# Mutating a helical minibinder against a solute-binding protein

An arginine stood in a loop beside a patch of leucines at the binding site of the target, a solute-binding protein family 3/N-terminal domain-containing protein from Chromobacteriaceae. All structures and outcomes here were computed, so however believable, they remain unmeasured predictions.

Target sequence: MVIPGTLIRPLLAALGACWALTTAAADIKAYTEDLPPLSYVENGKVKGYAAEVLRLVAEEAGLSLAIEVQPWLRAYATVRKTPDALLFAMVRTPEREAQFQWVGPIGPRRVFLYRLSARRDIRLSGAADARRYRVGALAGSAAFNRLAALDPRREGLDAGQDDAANLNKLLLDRVDLVAMLDWAMRWHLDKLKLPPRTAAPAYLLDGGGQYWFALNPAAPPQRARRLQQALNRLAADGRLRLLRRRYLGD

Starting 93-residue binder: SDDDDDDDDERDRRYRRAFERFYPLRREYNEASDRLSAALSAASSGSSSAAAEARDARRRLRRLLRRIEDNPPSPDERGLHKFLIAIIREALA

Backbone model:
Amino acid sequence: MVIPGTLIRPLLAALGACWALTTAAADIKAYTEDLPPLSYVENGKVKGYAAEVLRLVAEEAGLSLAIEVQPWLRAYATVRKTPDALLFAMVRTPEREAQFQWVGPIGPRRVFLYRLSARRDIRLSGAADARRYRVGALAGSAAFNRLAALDPRREGLDAGQDDAANLNKLLLDRVDLVAMLDWAMRWHLDKLKLPPRTAAPAYLLDGGGQYWFALNPAAPPQRARRLQQALNRLAADGRLRLLRRRYLGD
Amino acid sequence: SDDDDDDDDERDRRYRRAFERFYPLRREYNEASDRLSAALSAASSGSSSAAAEARDARRRLRRLLRRIEDNPPSPDERGLHKFLIAIIREALA
């Protein structure tokens, strides 16, 4: 018996609704921010390097996964109060060590001050040299706070709303430098169809951290161990390196 | 090899030329966009001339957009050309 196409649409809508409900029932409820190329929403789907690593890790560990993108502070608070929740991608610090169970690392975190490649006149020997220039940085970021602390009186520090806006300011000569993750600069230049060498690193502002997955401390400890074992297998068999090349140009 | 270095040097020179041609258009956009932003801010503060200033700024942006659209880019200029068109259209929206 052949079912007409018009009768199939109600069933697909019902399945779609069931899919939405199953996100609340997943083994792992993962929360993250909008930070391409690590995590972002495209056509209603969560994408990015960190999101794909987590999907492969969860699949390898035999655990179902749902990912939601939220503002960082809300995602952070949600994971802190939700025993089966996971937050990504997070820098692991001594202050945070006891607050989470950790799976990782999944990659380095490098923040540069970027100039246009044509601006070879811009030279920095240290972070304090940024005071001589108009600098864009993401509002509320660690980079913004560090730059502000180096010269609290400065008027040349521009708080941008997102990385795309900061790149636009650099291209328009509204700032001389922007603070940005190397992966984000590559991503946003590619989105604009501009060559990667359109911008050049002028100074490594922060290169000491790494990104991790962070589980609520009430999660079963064997879950973190299973996820870590899965991540180790991805690293050992080359799948992690392949994802880095695909998303980050490593 | 010297051939690889020559190709990179020529590519760098082409990018620099594209940026040089981009500079005056970029400055013109910045001036008109700043006038529009100032006019919109002044309107919210009750300035009587704000509407006229906003109309003038938009007119300058429309003229710039038309000039950019009427002058198709070379391959090396395509990204910057598209970027300028997009940001001018956003400012006019």

That arginine, target R174, initially met N30 and D34 of binder helix 1, while F83 of helix 3 rested against target N168, L171, L172 and L192. Every mutation below was made in the binder, on the running best.

## Design 1: D12→L and F22→Y

I'd call D12→L with F22→Y a predicted loser for binding. In helix 1, D12 had formed a salt bridge with target R120, whereas leucine only lay against target R197. F22 had grazed target L171, and tyrosine found no lasting contact. Losing the charge pair may have hurt, but the mutations were not separated. The starting binder stayed.

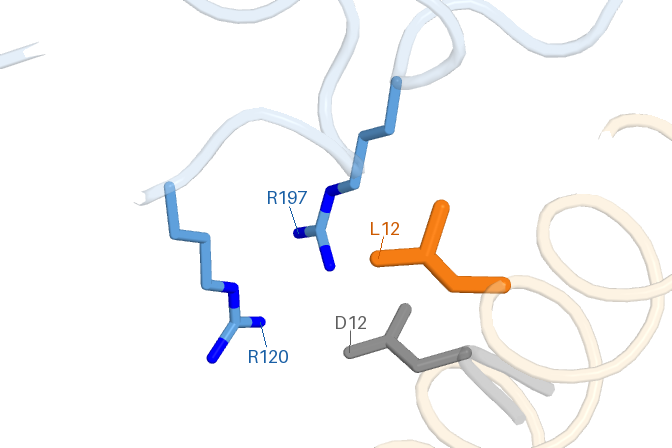
D12→L near target R120 and R197, with the old side chain gray, the new one orange and target residues blue. Each close-up shows one of several predicted models, with close polar atoms joined by dashes; the text counts only contacts that most of the models share.

## Design 2: G79→I

For the G79→I variant, predicted affinity declined sharply. This helix 3 glycine had skimmed target L192, K193 and L194. Isoleucine pressed against K193 and L194, but its binder neighbor L80 lost L194, suggesting that the branched side chain crowded a close approach. Glycine was retained.

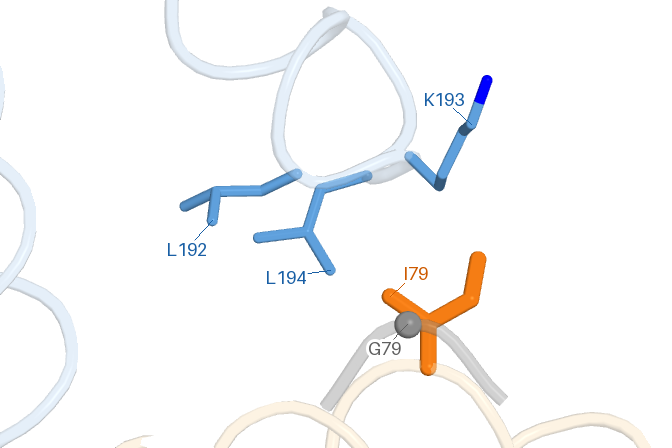
G79→I beside target L192, K193 and L194.

## Design 3: R26→K and F83→W

The binder bearing R26→K and F83→W was predicted to engage the target more tightly than the running best. In helix 1, lysine kept arginine's hydrogen bond to the target L171 backbone and traded packing on L172 and D173 for a salt bridge with D173. Tryptophan preserved phenylalanine's contacts with target L171, L172 and L192 and added a hydrogen bond to N168, which a phenyl ring cannot offer. Either mutation could have helped, and both were carried forward.

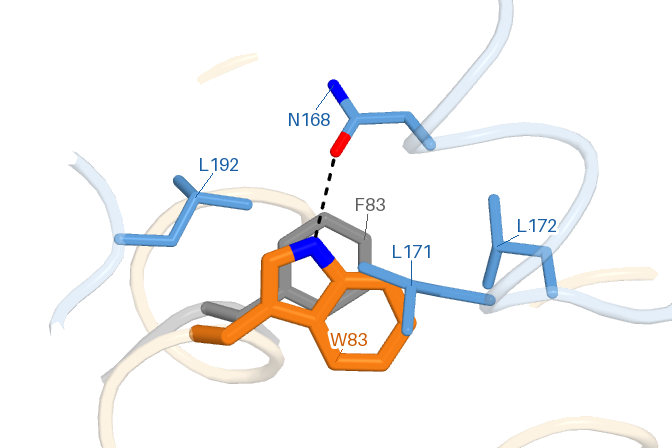
F83→W among target N168, L171, L172 and L192.

## Design 4: D12→L and S33→L

With D12→L and S33→L, binding was expected to fall far below the running best. Binder D12 now paired with target R197, and leucine reduced that salt bridge to simple packing. Farther along helix 1, serine and leucine alike only brushed target R174. The lost charge pair was the more visible suspect, though not isolated here. Neither mutation was kept.

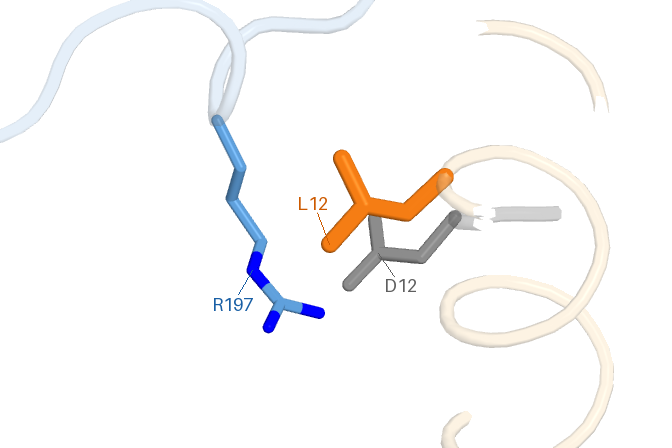
D12→L near target R197, with the old binder superimposed on the new pose.

## Design 5: W83→V and E90→Q

I'd call W83→V with E90→Q a heavy loser for predicted binding. The variant could not be placed reliably on the target. W83 had bonded to target N168 and covered the leucine patch, while E90, also in helix 3, had no stable partner. Shrinking the ring seemed the likelier cause, but both changed together, and both were dropped.

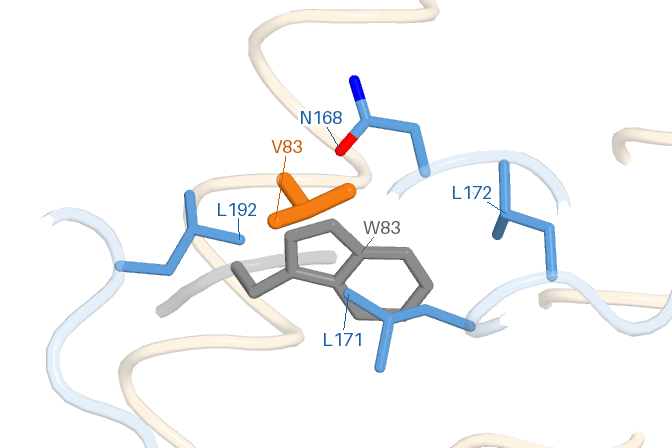
W83→V with target N168, L171, L172 and L192.

## Design 6: D12→L

For D12→L alone, modelled affinity dropped steeply. The aspartate's salt bridge with target R197 was removed, and no trustworthy bound arrangement emerged. An acid facing the target's arginines apparently helped hold this pose, as an uncharged leucine could not. D12 stayed.

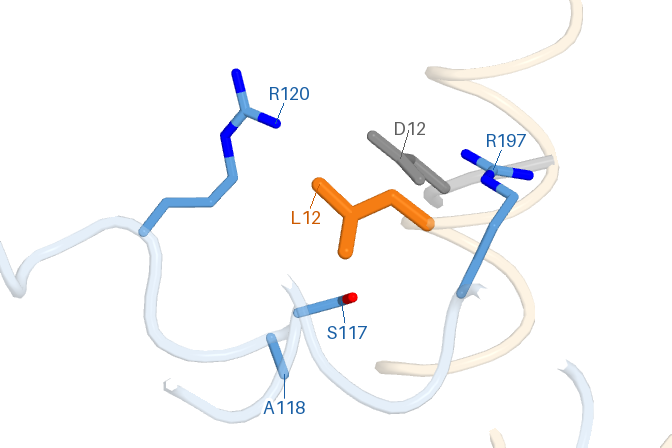
D12→L overlaid on the earlier design's pose, near target S117, A118, R120 and R197.

## Design 7: F19→N

The binder bearing F19→N gripped the target more tightly than the running best, by prediction. The helix 1 phenylalanine had rested on target L116, L171 and T198, whereas asparagine made no persistent contact, and the pose shifted. Binder N30 gained a backbone hydrogen bond to target R174, and binder L80 moved from target L194 to L171. Binder D12 and Y15 let go of target R197 and P195, respectively.

Removing the ring may have let the binder settle better around L171 and R174. This became the running best.

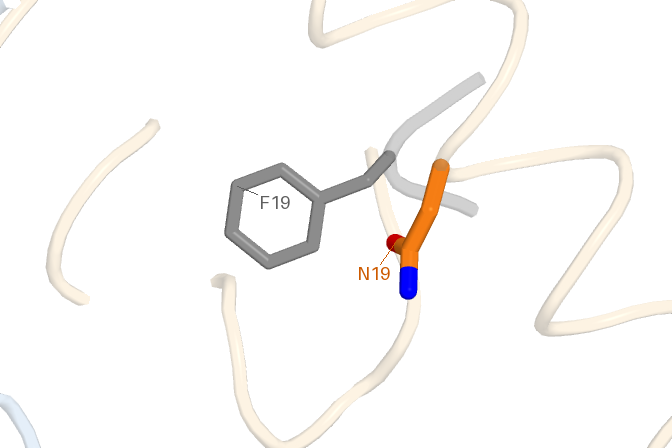
F19→N with the old binder superimposed on the new pose, and no target residue near enough to draw.

## Design 8: W83→F

Once W83→F was introduced, binding was expected to decrease. In the shifted pose, tryptophan spanned target L171, L172, L192 and L194, without its earlier bond to N168. Phenylalanine no longer reached L194, and a new contact between binder I87 and target L172 apparently did not compensate. The broader ring seemed to suit the patch better, and it was kept.

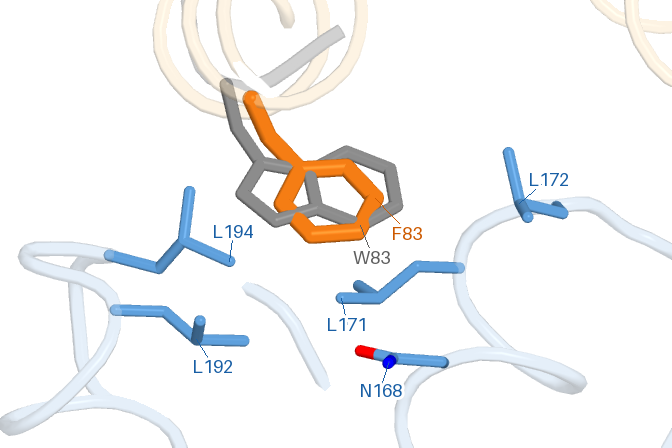
W83→F with target N168, L171, L172, L192 and L194.

## Design 9: L40→Q

I'd call L40→Q neutral for predicted binding. Neither leucine nor the more polar glutamine had a lasting target contact from this part of helix 1, which probably explained the indifference. The running best was unchanged.

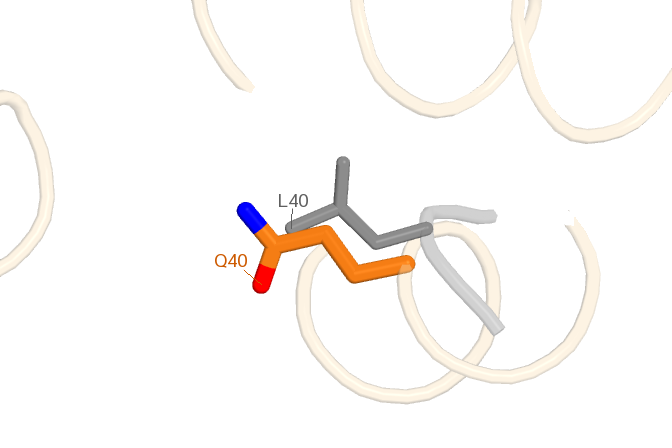
L40→Q, with no target residue close enough to show.

## Design 10: W83→V

For the lone W83→V variant, computed affinity fell markedly. Valine still touched target L192 and L194 but lost L171 and L172. It appeared too short to span the patch, and its branching near the backbone also tends to suit helices poorly. Tryptophan remained.

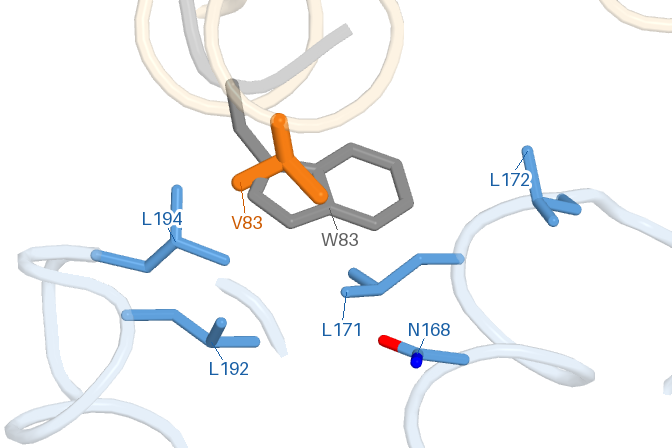
W83→V facing target N168, L171, L172, L192 and L194.

## Design 11: S37→D

The binder bearing S37→D was predicted to engage the target about as tightly as the running best. This helix 1 serine had no steady partner on the target, and aspartate found none either, so the added charge seemingly went unused. It was not adopted.

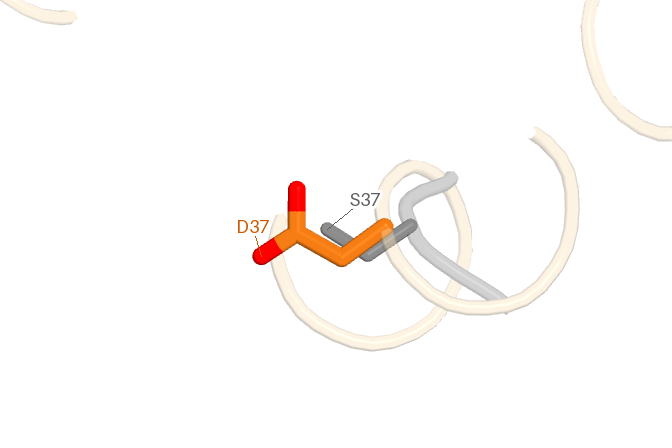
S37→D, with no target residue within drawing range.

## Design 12: L80→H

With L80→H, binding was expected to sink well below the running best. The helix 3 leucine had packed against target L171. Histidine kept that contact, reached target L116 and hydrogen-bonded to the L171 backbone. The added contacts did not explain the loss, though burying a polar ring among leucines may have cost more than the bond repaid. L80 stayed.

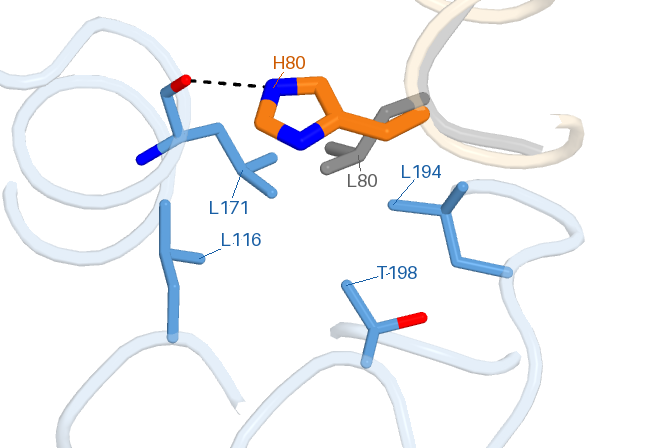
L80→H among target L116, L171, L194 and T198.

## Design 13: S33→L

I'd call S33→L on its own a loser for modelled binding. Neither side chain held a contact with the target from this helix 1 position, so the interface offered no clear explanation. Serine was retained.

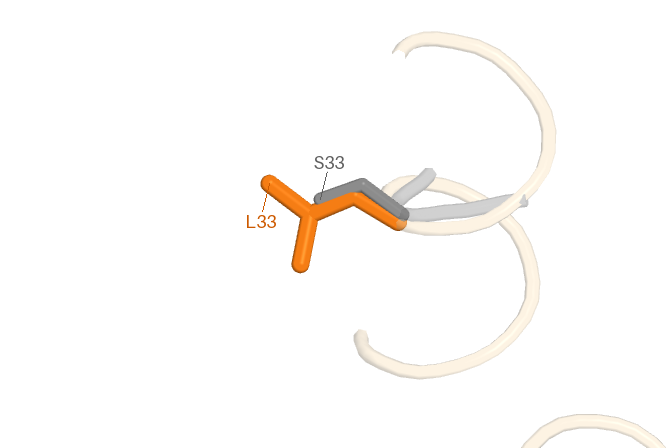
S33→L, with no target residue near enough to appear.

## Design 14: G79→I and E90→Q

For the G79→I and E90→Q variant, predicted affinity declined severely. Isoleucine again pressed on target K193 and L194, where glycine had only grazed L194, and position 90 stayed out of contact. The pose moved, bringing binder D8, D9 and D12 to target R197, D9 through a salt bridge, while binder L80 lost target L171. The echo of design 2 suggested crowding at 79, although E90→Q could have contributed. Both were discarded.

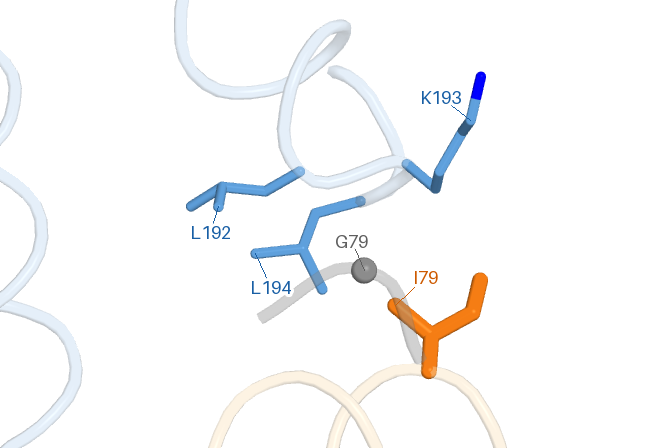
G79→I by target L192, K193 and L194, with the old binder superimposed on the new pose.

## Design 15: W83→M

The binder bearing W83→M was predicted to hold the target far less tightly than the running best. Methionine retained target L171 but lost L172, L192 and L194, despite a new salt bridge between binder D76 and target R197. A slim, flexible chain apparently could not replace a broad, rigid ring. W83 was kept.

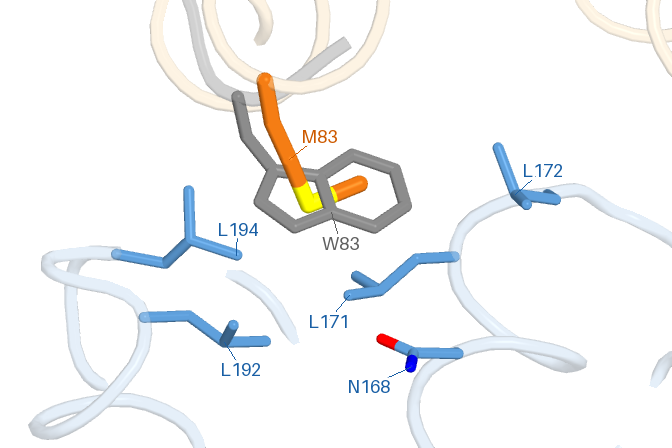
W83→M with target N168, L171, L172, L192 and L194.

## The resulting binder

The best overall was design 7, carrying F19→N, R26→K and F83→W. Its interface was confidently modelled, and it was predicted to bind far better than the starting binder.

Final sequence: SDDDDDDDDERDRRYRRANERFYPLKREYNEASDRLSAALSAASSGSSSAAAEARDARRRLRRLLRRIEDNPPSPDERGLHKWLIAIIREALA

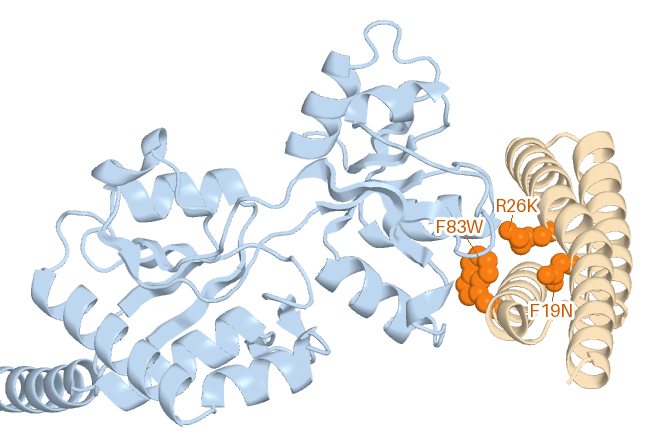
The final complex, with the target pale blue, the binder pale orange and side chains that differed from the start as orange spheres.

## What the target wanted

The predictions favored a broad aromatic at binder position 83, covering target L171, L172, L192 and L194. Tryptophan beat phenylalanine, and valine and methionine fell far behind. Beside it, they favored nonpolar L80 over histidine and tiny G79 over isoleucine.

Helix 1 supplied the polar contacts. K26 paired with target D173 and bonded to the L171 backbone, N30 bonded to target R174 and the L172 backbone, and D34 formed a salt bridge with R174. Y29 added packing on target L172. Positions 29, 30 and 34 were never varied and R26→K was never tried alone, so their value was inferred from contacts.

The predictions also preferred asparagine to phenylalanine at 19 and tolerated the substitutions at 37 and 40. They argued against leucine at 33, and at 12 in the earlier pose. Above all, they discouraged adding bulk at 79, polarity at 80 or a smaller side chain at 83, even when new contacts came with the change.